Side-chain swaps in a minibinder against an AMIN-like domain

The target is an AMIN-like domain-containing protein from a Verrucomicrobiota bacterium: MLVQKAEIACCEGYDRIVFAFEGFHHPTWKVRYVHAPIQQCASGNNIAVTGNAFLQISMDTAQAHTDAGQPTITERDRHLNCRNLKQLVLTCDFEAKVGFVLGLASKKPYRLIELQNPTRLVVDVKN

The starting design is a 63-residue minibinder: NKISPDVRLTLSDMKNARVFASDGDSEPEEVIVEISGDPKSVIVKSKDDDDDDDFWRIELAKD

Here is the predicted structure of the unmutated complex.
Amino acid sequence: MLVQKAEIACCEGYDRIVFAFEGFHHPTWKVRYVHAPIQQCASGNNIAVTGNAFLQISMDTAQAHTDAGQPTITERDRHLNCRNLKQLVLTCDFEAKVGFVLGLASKKPYRLIELQNPTRLVVDVKN
Amino acid sequence: NKISPDVRLTLSDMKNARVFASDGDSEPEEVIVEISGDPKSVIVKSKDDDDDDDFWRIELAKD
């Protein structure tokens, strides 16, 4: 699946990220809180992420670039001023795996919403 | 009026949605989506249905 974009909204009660995909199927995703250090998946290099809690969003089988190699997620490290969400980082786009990490002010409940037409994954983190 | 259309959810979206929830300590689990008669929001509930927090309401935009 091609990850076409990630849109962010700072909302009342939660901070939202919407991932849009080309096609009709969601990738297999896994979401969990992780501890620093946050590392790029291919190199193992540390990635500085702002926050006191880190939510990892992993997607398999997915890519964040076209078959010609053009990035679809152009802002790979986004700094934000939402109530909880402070940073969104693309940590992996390698071997058909796409990974993002959220830098959060605090560890909070979250929800995922699989949507169709167009195919989307919504991630809401309580703020 | 401040939220872009790309991030808003509609009733049509939620009628075809699957929702998964985590309290932060467990893996996300699929939850039931409850749609009321004239909804401005939908309610998502865990299997155990012990959480009445407003976070488990999903606000809807118009279609």

The binder's first strand pairs with the target strand running from Tyr110 to Glu114. The surrounding target surface mixes hydrophobic side chains (Trp29, Leu112, Ile113, Leu115) with basic ones (Arg16, Arg111, Arg120, Lys126). All structures and binding outcomes here come from computation, and none has been measured.

1. L9E/I58F changes the binder's loop residue Leu9, which rests on target Arg16, and its strand residue Ile58, which lies against target Arg111 and Ile113. The pair appears detrimental to predicted binding. Glu9 gains a salt bridge to Arg16 and touches target Leu115, while Phe58 keeps the old partners. Binder Asp6 loses its salt bridge to target Lys5, so one ion pair may simply replace another.

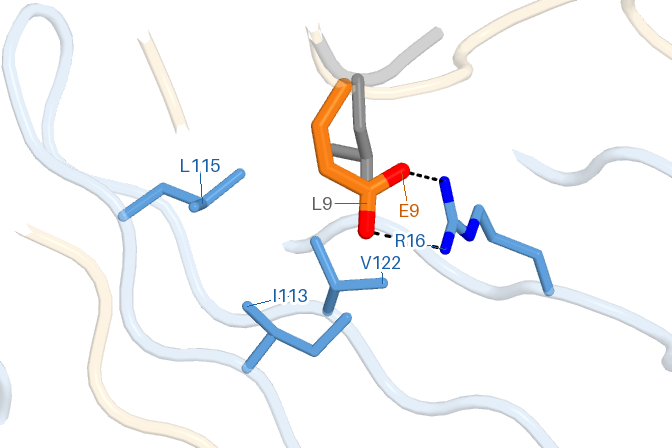
L9E near target Arg16, Ile113, Leu115 and Val122, with the old side chain gray, the new one orange and target residues blue. Dashes in these pictures mark polar contacts in a single prediction; the text counts only contacts that most of the models share.

2. D13E/F20D alters the binder's helical Asp13, which touches target Leu115 and pairs with Arg120, and its first-strand Phe20, which covers target Trp29, Leu112 and Glu114. Introduced into the running best, the swaps produce a loss in computed binding. Glu13 keeps only the salt bridge. Asp20 leaves Trp29 and puts a negative charge beside Glu114, probably a poor exchange for an aromatic ring.

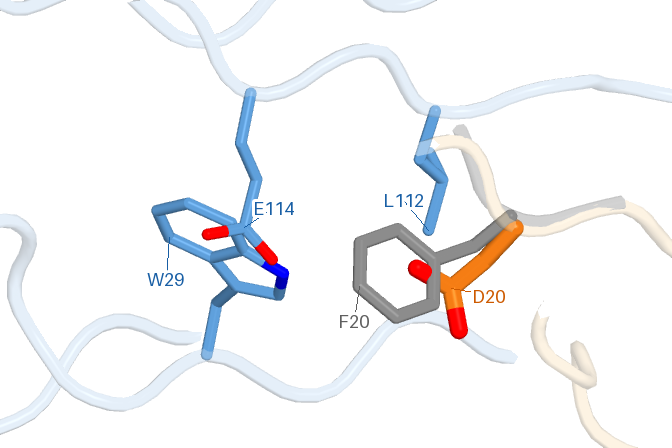
F20D with target Trp29, Leu112 and Glu114.

3. L9K/M14V replaces the binder's Leu9, on target Arg16, and its helical Met14, on target Ile113. The variant is modelled as a severely compromised binder. Neither new residue makes a lasting contact. Lysine may be repelled by the nearby arginines, and valine may be too short to reach Ile113.

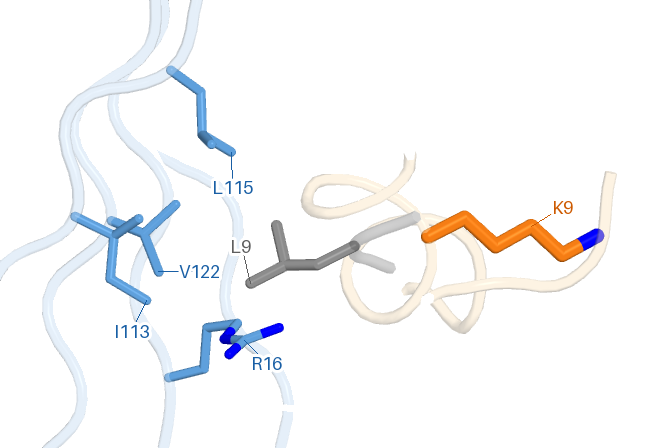
L9K with target Arg16, Ile113, Leu115 and Val122.

4. D6E/F55M changes two binder loop residues. Asp6 pairs with target Lys5, and Phe55 nestles among target Tyr14, Pro109, Tyr110, Arg111, Asp124, Val125 and Lys126. When the swaps are introduced, the predicted complex is weaker. Both positions disengage, and binder Asp53 loses its salt bridge to target Lys126. A flexible methionine seems unable to stand in for the flat ring.

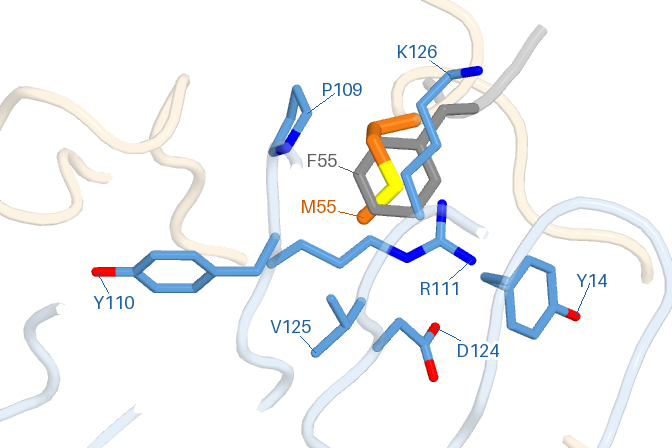
F55M with target Tyr14, Pro109, Tyr110, Arg111, Asp124, Val125 and Lys126.

5. F55E/I58W swaps the binder's Phe55, in that same pocket, and Ile58, on target Arg111 and Ile113. The combination is predicted to harm binding. Glu55 only grazes target Lys126, while Trp58 retains the old contacts. Binder Trp56 picks up some of the ring's former partners, apparently without making up for it.

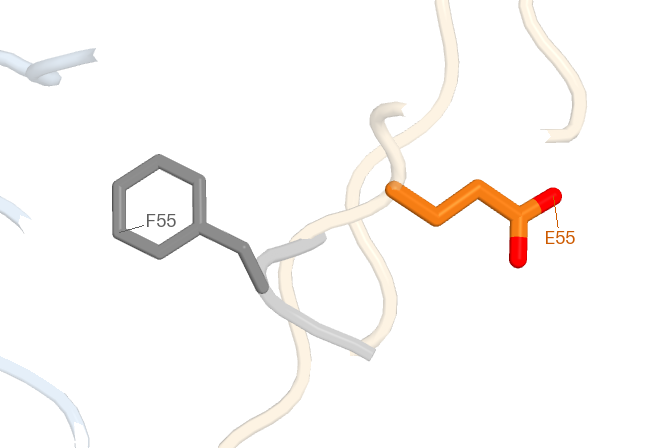
F55E, with the old binder laid onto the new pose and no target residue near enough to draw.

6. F20T/I58T puts threonine in place of the binder's Phe20, over target Trp29, Leu112 and Glu114, and Ile58, on target Arg111 and Ile113. In the running best, this lowers expected binding. Thr20 keeps its backbone hydrogen bond but packs only against Trp29. Thr58 trades its partners for target Tyr14 and Arg16, hydrogen bonding to both, which probably does not repay the lost hydrophobic contact.

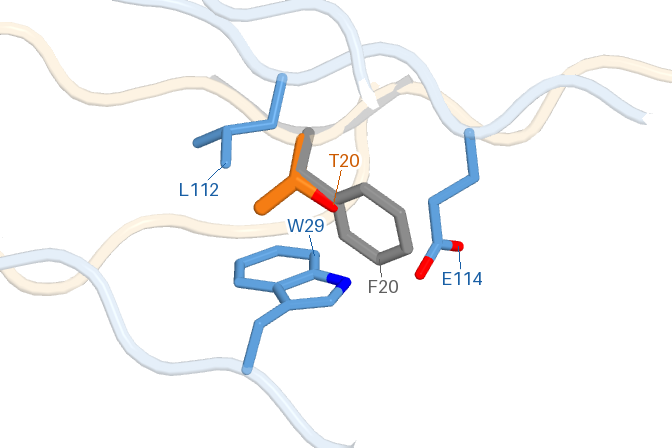
F20T with target Trp29, Leu112 and Glu114.

7. D6Y/F55D removes the binder's Asp6, paired with target Lys5, and Phe55, from the pocket by target Tyr110. The variant behaves in the model as a poorer binder. Tyr6 spreads over target Lys5, Glu7, Val18, Ala20 and Arg120, but Asp55 holds on to nothing. The vacated pocket likely outweighs the new packing.

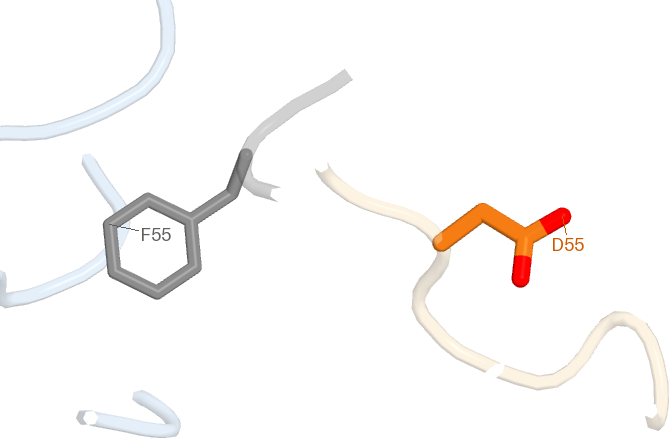
F55D, with the old binder superposed on the new pose and no target residue within drawing range.

8. L9K/D13R changes the binder's Leu9, on target Arg16, and Asp13, which meets target Leu115 and Arg120. With these swaps, the computed complex is much weaker. Both new side chains lack stable contacts, and the Arg120 salt bridge is gone. Adding two positive charges near target arginines plausibly causes repulsion.

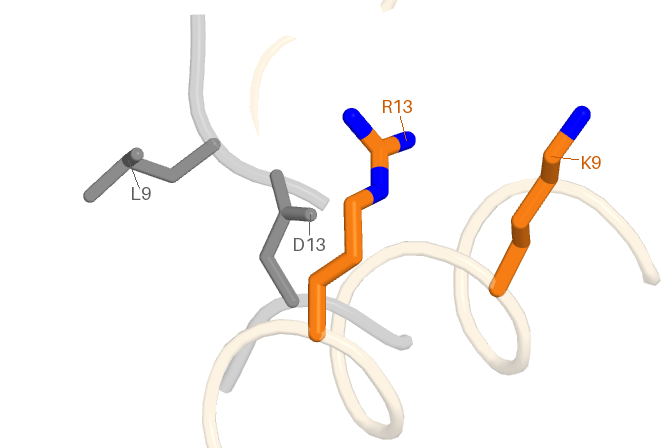
L9K/D13R, with the old binder laid onto the new pose and no target residue close enough to show.

9. V19I/F55H alters the binder's strand residue Val19, on target Ile113, and the pocket-filling Phe55. The pair appears unfavorable for modelled binding. Ile19 still touches Ile113, though binder Met14 no longer does, and His55 finds no firm contact. A smaller, more polar ring seems not to suit the pocket.

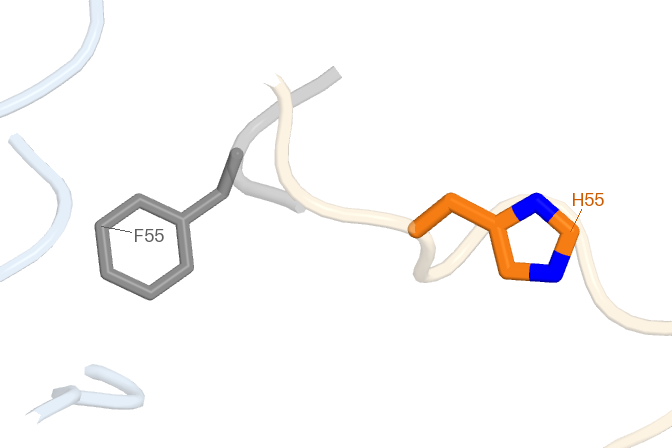
F55H, with the old binder superposed on the new pose and no target residue near enough to show.

10. L9F/D53E lengthens the binder's Leu9, on target Arg16, and its loop residue Asp53, paired with target Lys126. Introduced into the running best, the swaps reduce predicted binding. Phe9 reaches target Arg16, Leu115 and Val122, but binder Asp13 and Met14 lose packing, perhaps crowded by the ring. Glu53 drops the salt bridge.

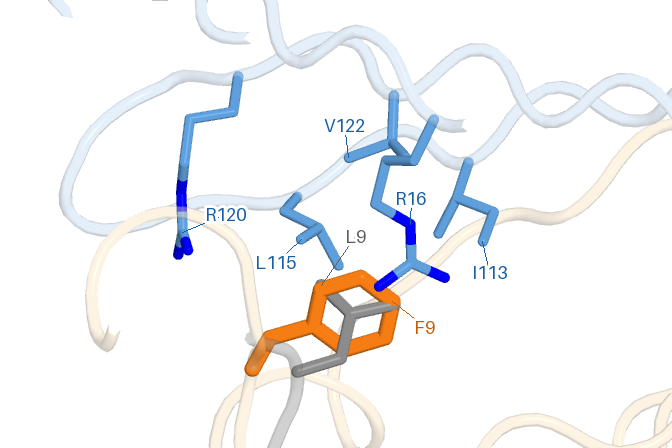
L9F with target Arg16, Ile113, Leu115, Arg120 and Val122.

11. S4K/R18K changes the binder's Ser4, a loop residue with no lasting target contact, and its strand residue Arg18, which holds target Glu114 by a salt bridge and a backbone hydrogen bond. The variant is modelled as an improved binder and becomes the running best. Lys4 stays free, Lys18 keeps only the backbone bond, and binder Pro28 now reaches target Val31. These contacts do not readily explain the gain.

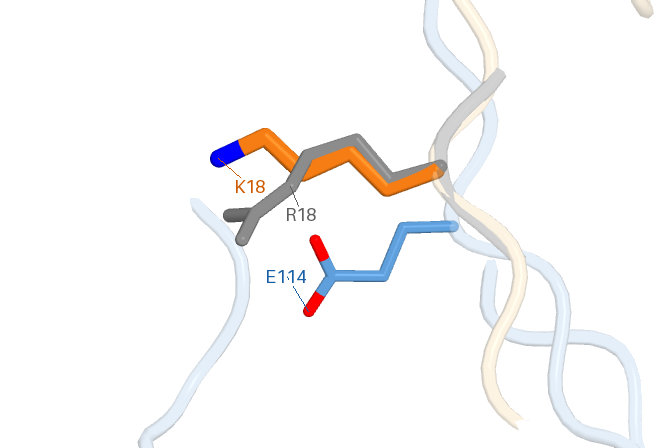
R18K with target Glu114.

12. L9R/P28Y replaces the binder's Leu9, on target Arg16, and its loop residue Pro28, against target Trp29, Val31, Tyr110 and Leu112. When the pair is introduced, the predicted complex is far weaker. Tyr28 keeps those partners, adds target Lys30 and hydrogen bonds to the Trp29 backbone. Arg9, however, sits near target Arg16 and Arg120. Repulsion is the likely cost, echoing both Lys9 variants, though losing proline's rigidity may also matter.

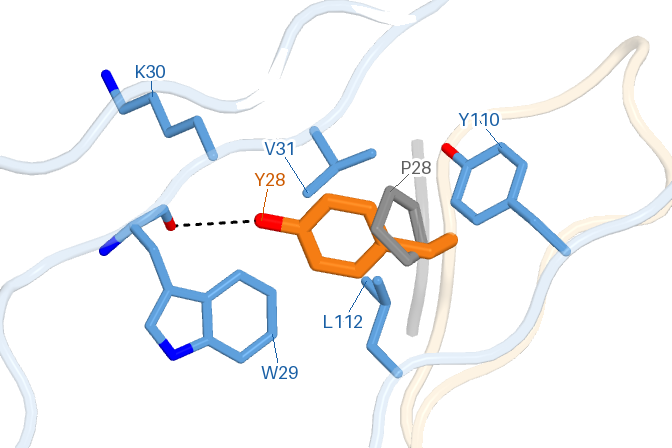
P28Y with target Trp29, Lys30, Val31, Tyr110 and Leu112.

13. F20E/I58D puts acids in place of the binder's Phe20, over target Trp29, Leu112 and Glu114, and Ile58, on target Arg111 and Ile113. The swaps appear strongly detrimental to computed binding. Glu20 loses the ring's packing and approaches the like-charged Glu114. Asp58 bonds to target Tyr14 and Arg16 instead of its old partners. As with the threonines, polar contacts seem a poor substitute for hydrophobic ones.

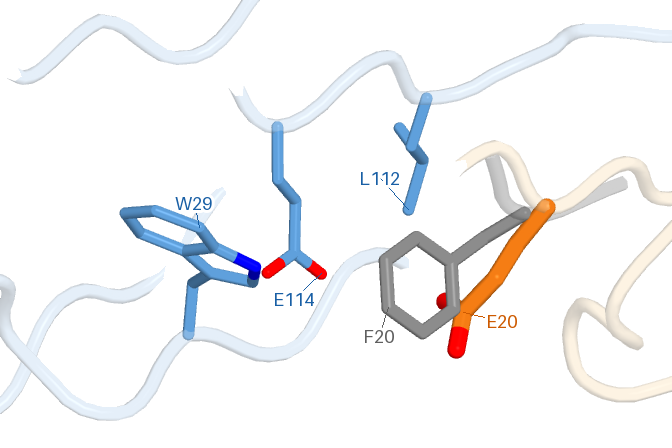
F20E with target Trp29, Leu112 and Glu114.

14. K2G/A21Y changes the binder's Lys2, a loop residue with no stable target contact, and its strand residue Ala21, which brushes target Tyr110 and Arg111. In the running best, they produce a loss in expected binding. Gly2 remains free and Tyr21 meets target Pro109, while binder Phe55 slips off target Val125. The bulky ring may disturb the neighboring pocket, but the cause is uncertain.

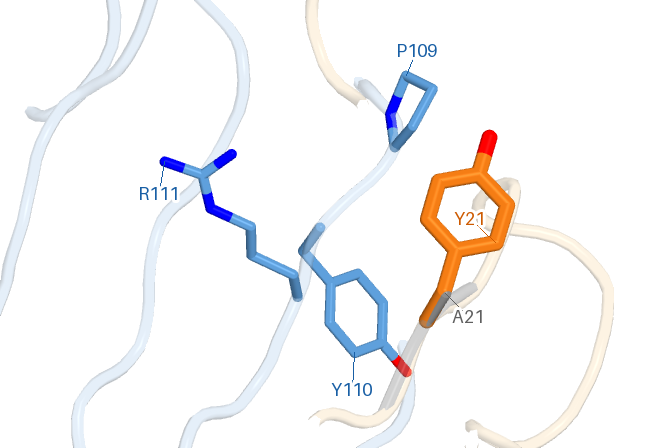
A21Y with target Pro109, Tyr110 and Arg111.

15. L9V/A21I swaps the binder's Leu9, on target Arg16, and Ala21, lightly touching target Tyr110 and Arg111. The variant behaves as a better binder in the prediction and becomes the running best, retaining S4K/R18K. Val9 settles against target Leu115, while Ile21 still makes only slight contact. A compact, uncharged residue may suit position 9, but a few contacts elsewhere vanish and neither swap can be credited alone.

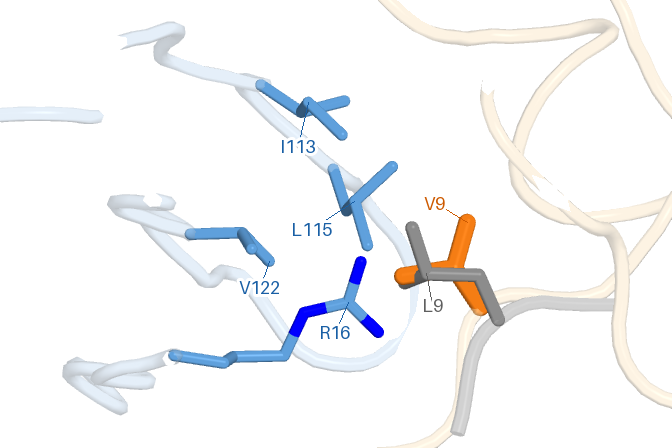
L9V with target Arg16, Ile113, Leu115 and Val122.

16. V7Q/R8Q changes two binder loop residues. Val7 lies on target Glu7, Ala9 and Val18, and Arg8 skims target Arg16 and Arg120. With both glutamines, the modelled complex is much weaker. Gln7 gains a hydrogen bond to the backbone of target Ile8 but leaves Val18, and Gln8 remains peripheral. Binder Val9 also comes off target Leu115, suggesting that the loop sits less snugly.

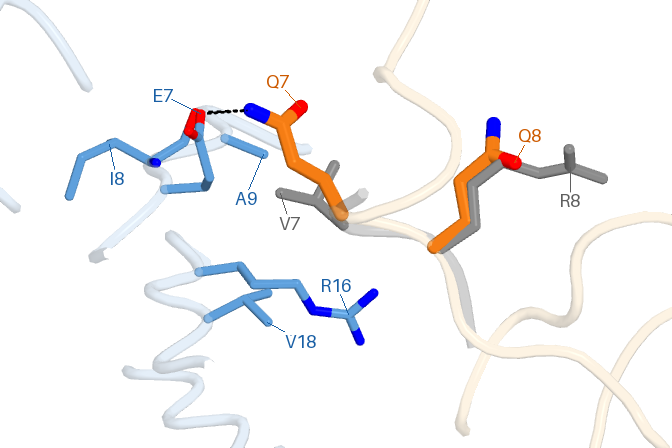
V7Q/R8Q with target Glu7, Ile8, Ala9, Arg16 and Val18.

The best design carries S4K/L9V/R18K/A21I and is predicted to bind far better than the start: NKIKPDVRVTLSDMKNAKVFISDGDSEPEEVIVEISGDPKSVIVKSKDDDDDDDFWRIELAKD

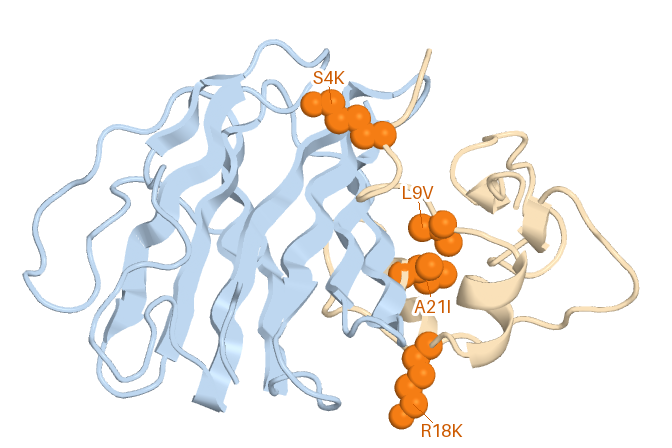
The whole final complex, with the target pale blue, the binder pale orange and side chains that differ from the start as orange spheres.

Against this target, the predictions favor a binder strand whose residues 18, 20 and 22 pair by backbone with target Glu114, Leu112 and Tyr110, supported by two phenylalanines. Binder Phe20 covers target Trp29 and Leu112, and binder Phe55 fills the pocket between target Tyr14, Arg111 and Lys126. Every variant replacing either fares worse, although each also carries a second swap.

Around these anchors, the models prefer modest hydrophobic side chains at binder positions 7, 9, 14, 21 and 58. They retain the binder's Asp6, Asp13, Asp25 and Asp53 opposite target Lys5, Arg120, Lys107 and Lys126. They disfavor positive charge at binder positions 9 and 13, acids at 20 and 55, and polar contacts gained at the expense of hydrophobic packing.